The target is a pesticin C-terminal domain-containing protein from Serratia, and the sequence used here may be just one domain of it. The binding site spans several helices and loops and is rich in arginine, histidine and tyrosine.

Target sequence: MSEPTVERGKFTYDSEGNDSGKWNSRYLHWPEKHSGVTIGRGYDLKHRQREQVIRDLTGAGISQEKSELIAGGAKLTRDAARDFVRTHRGRVGEITIGQQILLFNRVYAEYERVAKRVYQRHAASESGYIPWDKLSSATREIITDMVYHGAAYIETYKSAARDNKEELINHIKENPRGDQKRRHDRINYLRNGK

The starting binder, a 123-residue nanobody: EVQLVESGGGLVQPGGSLRLSCAASGFDFDDYALSWVRQAPGKGLEWVATIVPQFDSTDYVDSVQGRFTISRDNAKKSLYLQMNSLRAEDTAVYYCARASWKYYDDPNAIDKRGQGTLVTVSS

Backbone model:
């Protein structure tokens, strides 16, 4: 019997939650004030329509009933998102590890397509431009992580254009979005990755 | 080259309305969250409103919710802010900005902004 595996984006998967303790991402959570209602590894409902949430969750093998209950959090922000998580976490319960992985793989592929498209649009004019498919995997993964997390700038793509890790690292240091730990983790990944 | 140029500011009485425009060039309008931010005299930048085309969604700071409407026209590469029921505390320089889809409510997370247009609400 084969279980689902994280296909691509292990860095992002690991950065977006964990499977144990009070921070278990398989329950509804509200990671920070900028987040909407969240479940799994960064599946944030803030900008998603109810119908899309139901399609994504059922596509990951979550029951229709549970998917509809979670989708009640669609579009909620700030205090409303926090309050929804507080009042619904117990009733919704947890999704399985396999469901979390299937949901992540579906959503990561979507953000990877966006990252590739926007990279090509903004980096192609750079001297020494390297096409997306020829970038090192670490560079592609960090660009995608920054898109996934909402931390990408137009200069992110330009800084990555030559696959010179130090150029992208300097961009990350100079243009903070998100939390400091994730920025440090991205830098380490670029330096140590392949 | 990326450019954002605001217009439509002016003097208006309390309770009045004003429509701001932002002309954008040098980037694909659908690739970014677009925001209005403002700076009142002697104050720091404050986020006002954001439109996120990728998700077809909008968000507003609580103090303008129900009075301001952000919108866009992709064909004209233009962003708009319709401001109704204006109050003295809305007096500020208003900037059009590119922002994160997630961190748009942090003015320090702005990618690029214009030079601004002044709105004065005074009787």
């Amino acid at each position: 019997m084969s279980e689902p595996t994280v296909e691509r984006g292990k860095f992002t998967y690991d950065s977006e939650g964990n499977d144990s303790g009070k921070w278990n991402s398989r329950y509804l959570h509200w990671p920070e004030k900028h987040s909407g209602v969240t479940i799994g590894r960064g599946y944030d409902l803030k900008h998603r329509q109810r119908e899309q949430v139901i399609r994504d969750l059922t596509g990951a093998g979550i029951s229709q009933e549970k998917s509809e209950l979670i989708a009640g959090g669609a579009k909620l922000t700030r205090d409303a998102a926090r309050d929804f998580v507080r009042t619904h976490r117990g009733r919704v319960g947890e999704i399985t590890i396999g469901q979390q992985i299937l949901l992540f793989n579906r959503v990561y592929a979507e953000y990877e397509r966006v990252a590739k498209r926007v990279y090509q649009r903004h980096a192609a004019s750079e001297s020494g431009y390297i096409p997306w498919d020829k970038l090192s995997s670490a560079t592609r993964e960090i660009i995608t992580d920054m898109v996934y997390h909402g931390a990408a700038y137009i200069e992110t793509y330009k800084s990555a254009a030559r696959d010179n890790k130090e150029e992208l690292i300097n961009h990350i240091k100079e243009n903070p979005r998100g939390d400091q730990k994730r920025r440090h983790d991205r830098i380490n990944y670029l330096r140590n990755g392949k | 080259e990326v450019q954002l140029v605001e217009s439509g500011g002016g003097l208006v009485q309390p309770g009045g309305s004003l429509r701001l425009s932002c002309a954008a060039s040098g980037f694909d309008f659908d690739d970014y969250a677009l925001s209005w931010v403002r700076q009142a005299p002697g104050k720091g930048l404050e986020w006002v409103a954001t439109i996120v085309p990728q998700f077809d969604s909008t968000d507003y700071v609580d103090s303008v919710q129900g009075r301001f409407t952000i919108s866009r026209d992709n064909a004209k590469k233009s962003l708009y802010l319709q401001m109704n029921s204006l109050r003295a505390e809305d007096t500020a320089v208003y900037y059009c900005a590119r922002a994160s889809w997630k961190y748009y409510d942090d003015p320090n997370a702005i990618d690029k902004r214009g030079q601004g247009t002044l709105v004065t609400v005074s009787s």

Numbering runs sequentially along each chain, not by an antibody scheme. All structures and outcomes here are computed, so treat them as plausible predictions that no experiment has checked. Each candidate adds mutations to the best nanobody so far, called the reference.

At the start, the nanobody's CDR1 loop lies against the target helix carrying Val118, Arg121 and His122. CDR2 meets target His47 and Arg78, while CDR3 reaches the target loops around Glu32, His47, Gly150 and Arg177.

## Candidate 1: Y103K/D105N

In CDR3, Tyr103 hydrogen-bonds to target Glu32 and His149, and Asp105 to target His34. Replacing both is predicted to destabilize the complex severely. No reliable pose emerges, possibly because lysine cannot reproduce the fit of a flat aromatic ring, though either mutation could be responsible.

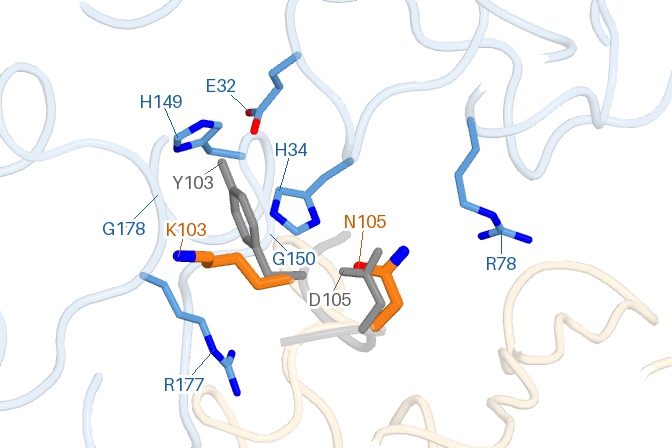
Y103K/D105N overlaid on the reference pose, with old side chains gray, new ones orange and target residues, including Glu32, His34 and His149, blue. Throughout, dashed lines are the polar contacts of just the one model drawn; only those that persist from model to model count as bonds in the text.

## Candidate 2: K102R/Y104P

The binder's Lys102 forms a salt bridge with target Glu32, and its Tyr104 rests against target Lys46 and His47. This candidate is expected to be a much weaker binder. Its placement is uncertain. Proline may distort the CDR3 backbone, or the bulkier arginine may fit poorly.

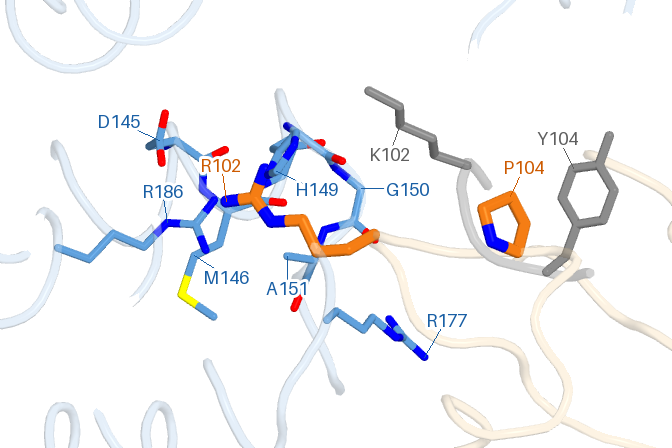
K102R/Y104P overlaid on the reference pose, with target His149, Gly150 and Arg177.

## Candidate 3: F29D/D31L

In CDR1, Phe29 has no lasting target contact, while Asp31 touches target Val118 and pairs with Arg121. The modelled interface improves, and this becomes the reference.

Asp29 takes over the salt bridge to target Arg121, and its backbone bonds to Arg117. Leu31 meets target Tyr111, and the binder's Asp30 engages target Val118, Arg121 and His122. Although binder Asp28 and Tyr32 lose contacts, the loop seems better matched to the helix, with acids facing arginine and leucine facing a ring.

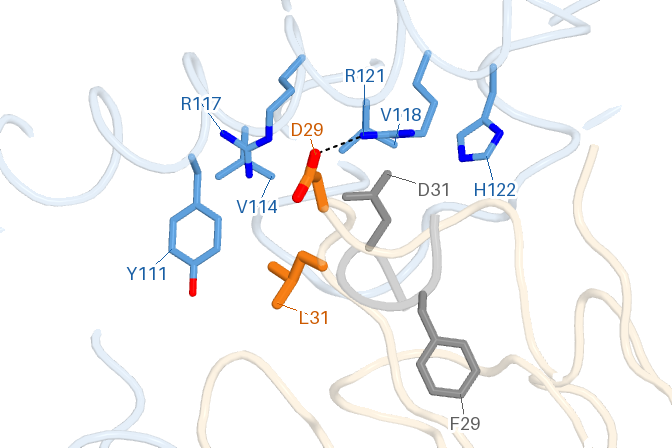
F29D/D31L beside target Tyr111, Arg117 and Arg121.

## Candidate 4: Q54T

Gln54 in CDR2 only grazes target Arg117. With threonine, the design scores about level with the reference, which stays. The shorter side chain has no consistent partner, and there was probably little to lose.

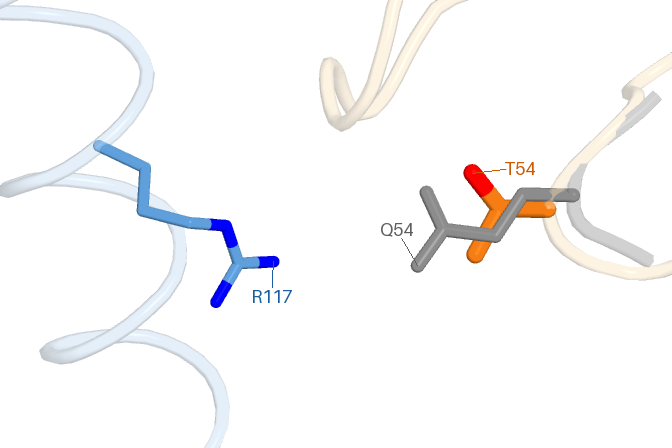
Q54T with target Arg117.

## Candidate 5: L31M/W101Q

The binder's Leu31 leans on target Tyr111, while its Trp101 lies against target His47 and Gly150 and hydrogen-bonds to the Val147 backbone. The candidate is predicted to bind more weakly. Met31 shifts to target Val114, and Gln101 keeps only a backbone bond to target His47. Losing the broad indole ring is a plausible cause.

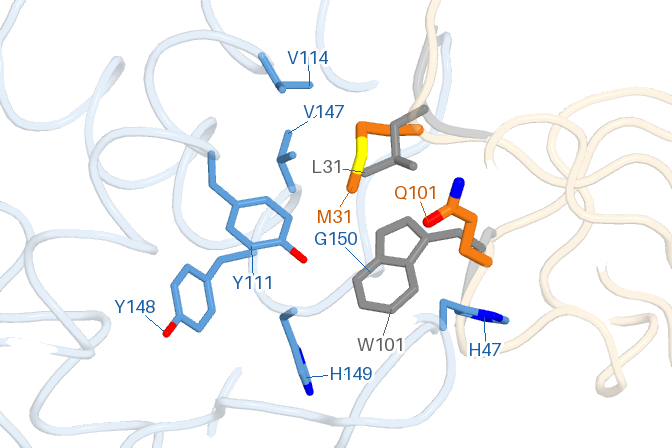
L31M/W101Q among target His47, Tyr111, Val114 and Val147.

## Candidate 6: L31M/D59E

L31M returns beside target Tyr111, now with a mutation of CDR2's Asp59, which pairs with target Arg78. Predicted binding is essentially unchanged, and neither mutation is kept. Met31 touches target Tyr111, Val114 and Val147, while Glu59 bridges to target Lys46 and Arg78. Both preserve the original chemistry, which may explain the tolerance.

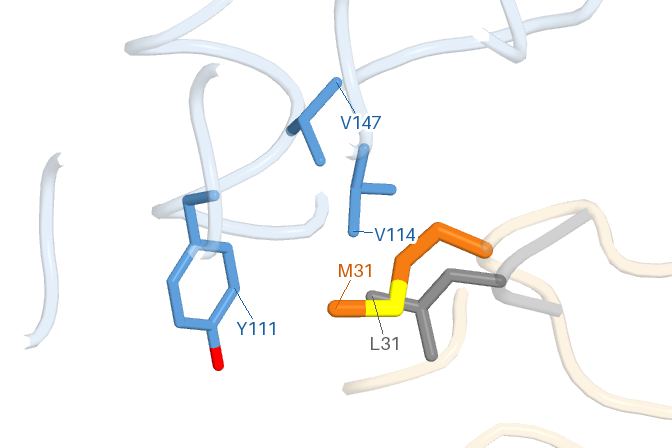
L31M with target Tyr111, Val114 and Val147.

## Candidate 7: D111E

Asp111 in CDR3 contacts target Tyr153 and Ile154 and forms a salt bridge with Arg177. Lengthening it by one carbon is predicted to stabilize the complex, giving a new reference.

Glu111 retains the contact with target Tyr153 and a bond to the Ile154 backbone, but drops the salt bridge. Elsewhere, the backbones of binder Asp28 and Tyr60 gain bonds to target Arg121 and Arg78, respectively. The local contacts do not explain the gain, so perhaps the whole nanobody settles differently.

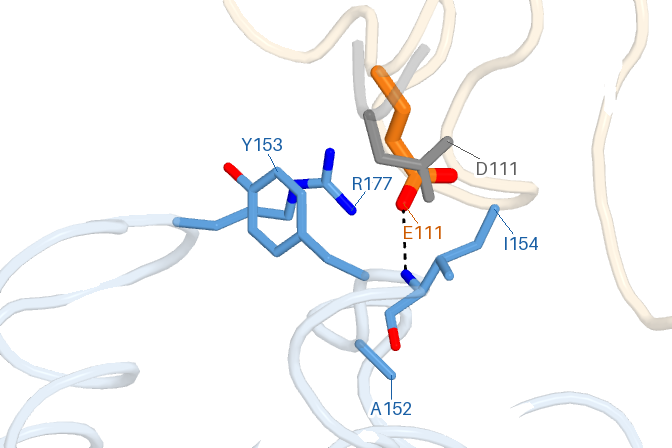
D111E with target Tyr153, Ile154 and Arg177.

## Candidate 8: D30E/P107V/E111D

On the binder, Asp30 hydrogen-bonds to target His122, Pro107 has no regular partner, and Glu111 sits on target Tyr153. The modelled interface deteriorates. Glu30 turns to target Arg117, Val107 stays unengaged, and Asp111 regains target Arg177. Undoing the previous improvement probably accounts for part of the loss.

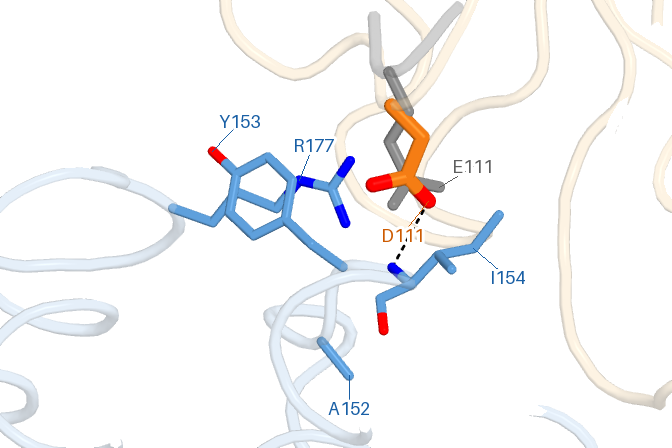
E111D with target Tyr153, Ile154 and Arg177.

## Candidate 9: D29L/D30E/E111D

The binder's Asp29, Asp30 and Glu111 touch target Arg117, His122 and Tyr153, respectively. This combination scores far below the reference. Asp111 still reaches target Tyr153 and Ile154, but neither Leu29 nor Glu30 holds on to the target, suggesting that CDR1 has loosened its grip on the helix.

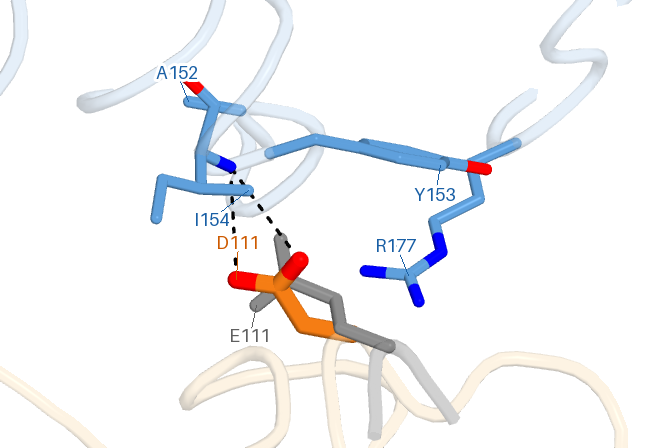
E111D beside target Ala152, Tyr153, Ile154 and Arg177.

## Candidate 10: D56N

Asp56 in CDR2 brushes target Gln49 and Lys75. Removing its charge leaves predicted stability about the same, and the reference stands. Asparagine is just as peripheral, so the charge seems to matter little.

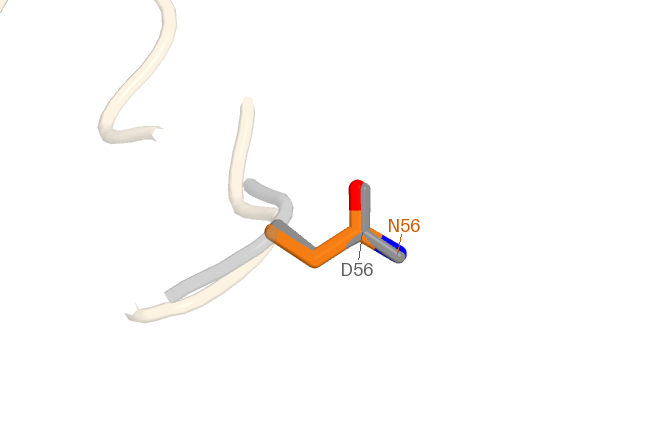
D56N, with no target residue near enough to draw.

## Candidate 11: D29F

The binder's Asp29, which lies against target Arg117, reverts to phenylalanine. The design is predicted to bind far more weakly. Phe29 finds no stable contact, and binder Asp30 loses its bond to target His122. This single mutation shows that Asp29 matters, probably because a small acid suits the arginine-rich helix and helps position its neighbors.

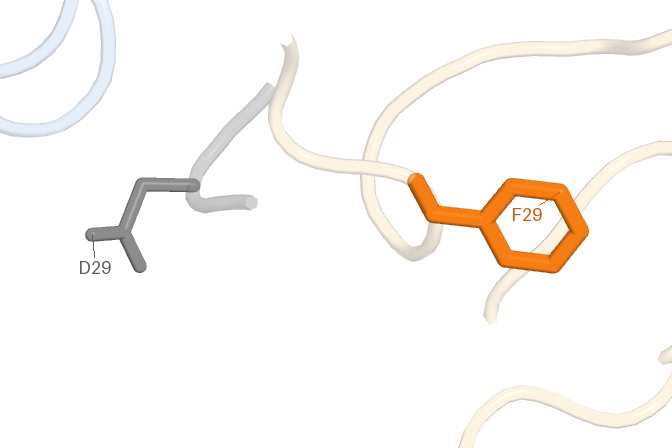
D29F, with the reference binder overlaid on the new pose and no target residue in range.

## Candidate 12: D29F/Y103D/E111D

Two reversions, facing target Arg117 and Tyr153, accompany a mutation of Tyr103, which bonds to target Glu32 and His149. Together they are predicted to destabilize the complex greatly. There is no dependable pose to inspect. Both reversions are unfavorable alone, and the new Asp103 may also repel target Glu32.

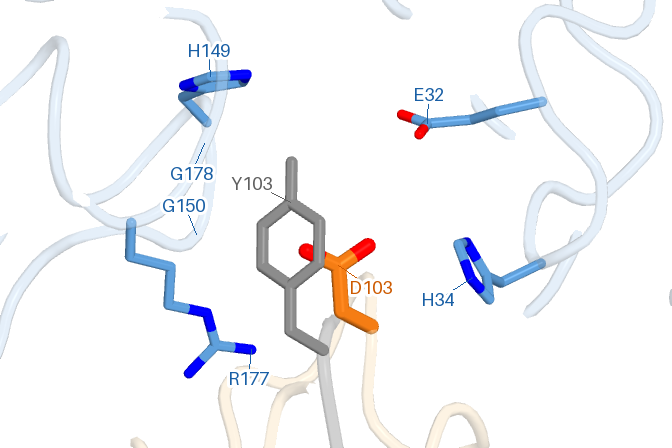
Y103D with target Glu32, His34 and His149.

## Candidate 13: D28W/V52D/A109W

The backbones of binder Asp28 and Ala109 bond to target Arg121 and Arg177, respectively, while Val52 skims target His47. The result is expected to be a weaker binder. Trp28 and Asp52 hardly reach the target, but Trp109 spreads across target Ala151, Tyr153, Arg177 and Gly178. Its bulk may shift the other loops, as hydrogen bonds to target His122 and His47 disappear.

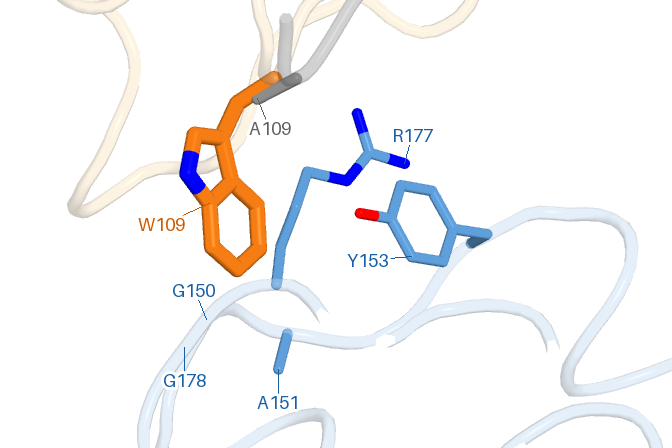
A109W with target Ala151, Tyr153, Arg177 and Gly178.

## Candidate 14: D59T

This mutation replaces the CDR2 aspartate paired with target Arg78. The modelled interface deteriorates sharply. Thr59 only brushes target Thr77, and binder Ser57 and Tyr60 lose their hydrogen bonds to the target. Since glutamate is tolerated in candidate 6, negative charge looks like the requirement.

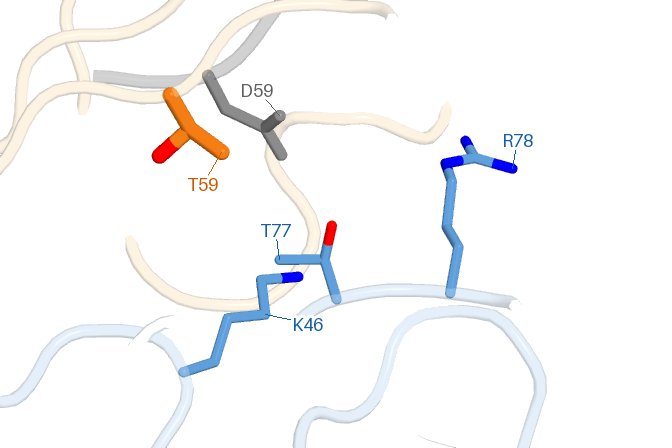
D59T with target Lys46, Thr77 and Arg78.

## Candidate 15: Y104L

Tyr104 in CDR3 lies along target Lys46 and hydrogen-bonds to it. The leucine version scores far below the reference. Leu104 makes only marginal contact, and binder Tyr103 loses its bond to target Glu32. Hydrophobicity alone apparently cannot replace tyrosine's reach and hydrogen bonding.

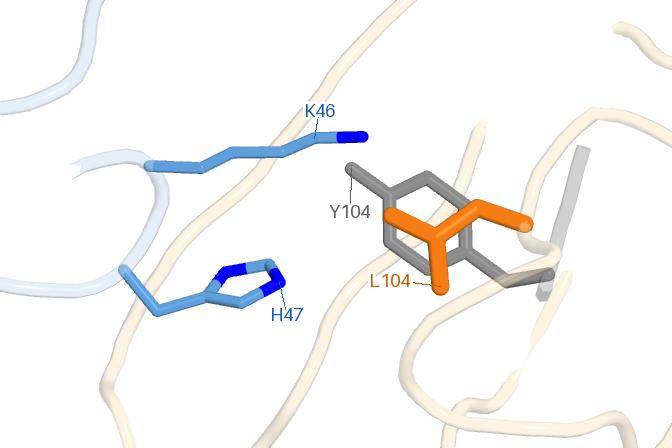
Y104L with target Lys46 and His47.

## Candidate 16: G26Q/D29Y/D56Q

The binder's Gly26 bonds through its backbone to target Arg121, Asp29 touches target Arg117, and Asp56 sits at the interface's edge. This candidate is predicted to bind more weakly. All three new residues make only glancing contacts. The outcome fits a preference for aspartate at position 29, although losing the flexible glycine could also contribute.

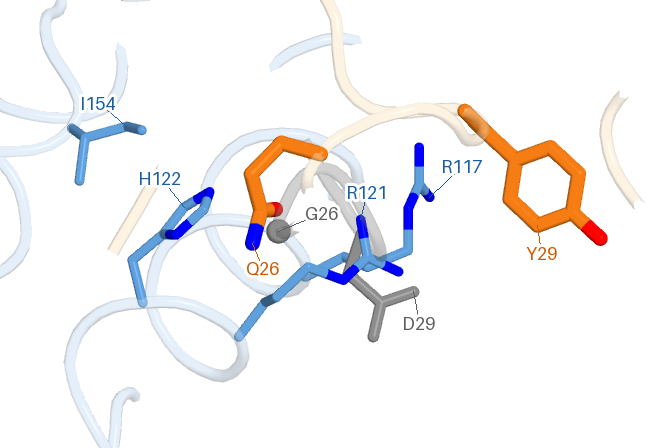
G26Q/D29Y near target Arg117, Arg121 and His122, with the reference binder overlaid on the new pose.

## Candidate 17: S100G/D106P

In CDR3, Ser100 bonds to the backbone of target Gly150 and touches Arg177, while Asp106 scarcely reaches target His34. The pair is predicted to destabilize the complex substantially. Gly100 loses the hydrogen bond, Pro106 stays off the target, and binder Trp101 loses its backbone bond to target His47. Glycine loosens a backbone and proline constrains it, so either could reshape the loop.

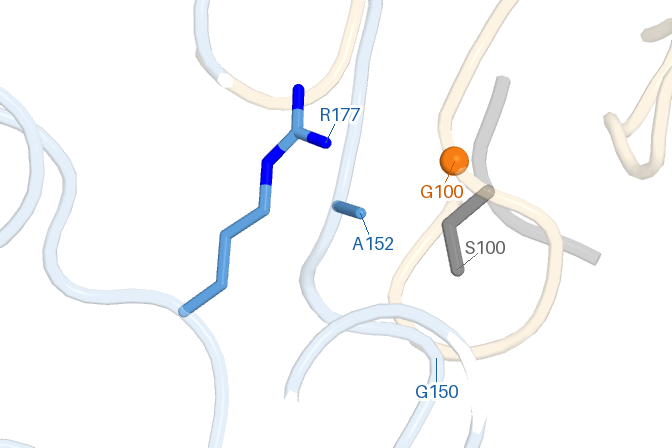
S100G with target Gly150, Ala152 and Arg177.

## Candidate 18: F27E/A33G/Q54M

In the current reference, Phe27 grazes target Arg121, Ala33 has no persistent target contact, and Gln54 hydrogen-bonds to target Arg117. The candidate is predicted to bind more tightly and becomes the reference.

Glu27 rests against target Arg121, Met54 meets target Val114, and Gly33 remains out of contact. Binder Asp29 also gains a salt bridge to target Arg117. Another acid near the arginines and a nonpolar chain against valine both make chemical sense, but their individual effects are unknown.

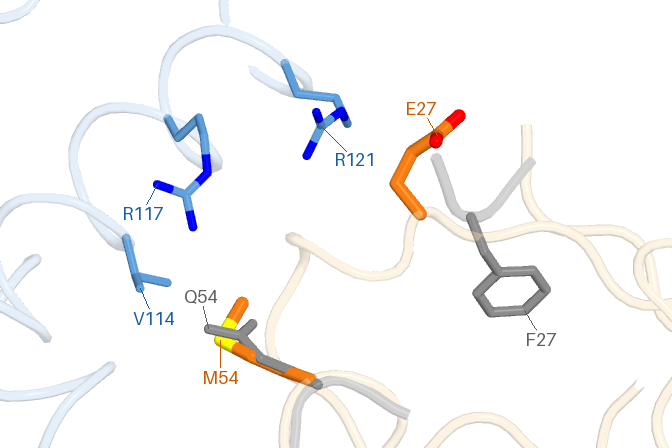
F27E/Q54M with target Val114, Arg117 and Arg121.

## What this target wants

The best design is candidate 18, carrying F27E/F29D/D31L/A33G/Q54M/D111E. It is expected to be a much stronger binder than the starting nanobody, and its interface is modelled with confidence.

Final sequence: EVQLVESGGGLVQPGGSLRLSCAASGEDDDLYGLSWVRQAPGKGLEWVATIVPMFDSTDYVDSVQGRFTISRDNAKKSLYLQMNSLRAEDTAVYYCARASWKYYDDPNAIEKRGQGTLVTVSS

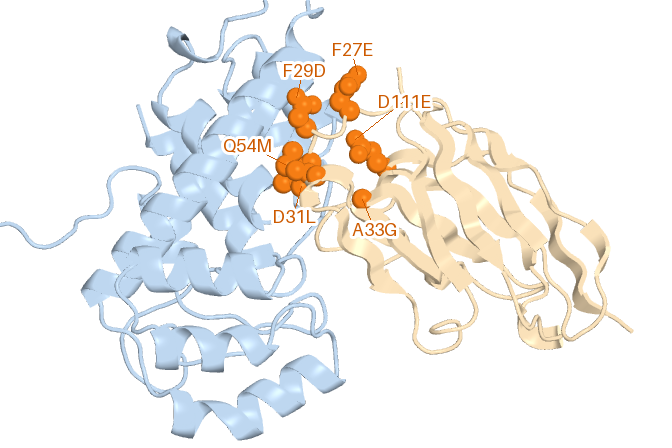
The final complex, with the target pale blue, the binder pale orange and side chains that differ from the start as orange spheres.

The predictions favor an intact, aromatic CDR3. Trp101 lies against target His47 and Gly150, Tyr103 bonds to target Glu32 and His149, and Tyr104 holds target Lys46. Alongside them, Ser100 bonds to target Gly150 and Lys102 pairs with target Glu32. Of these binder residues, only Tyr104 is tested alone. At the loop's end, position 111 does better with glutamate than aspartate.

Elsewhere, the predictions favor acids facing the target's arginines, above all binder Asp29 near target Arg117 and Arg121, and an acid at position 59 for target Arg78. Nonpolar side chains at binder positions 31 and 54 appear to suit the target's Tyr111 and Val114 patch, though that evidence comes from combined mutations.

The changes to avoid are a large hydrophobic residue at 29, loss of the charge at 59, removal of CDR3's aromatic rings at 101, 103 and 104, and probably glycine or proline in the middle of that loop. Extra contacts at one position are no guarantee of tighter predicted binding, especially when existing hydrogen bonds are lost elsewhere.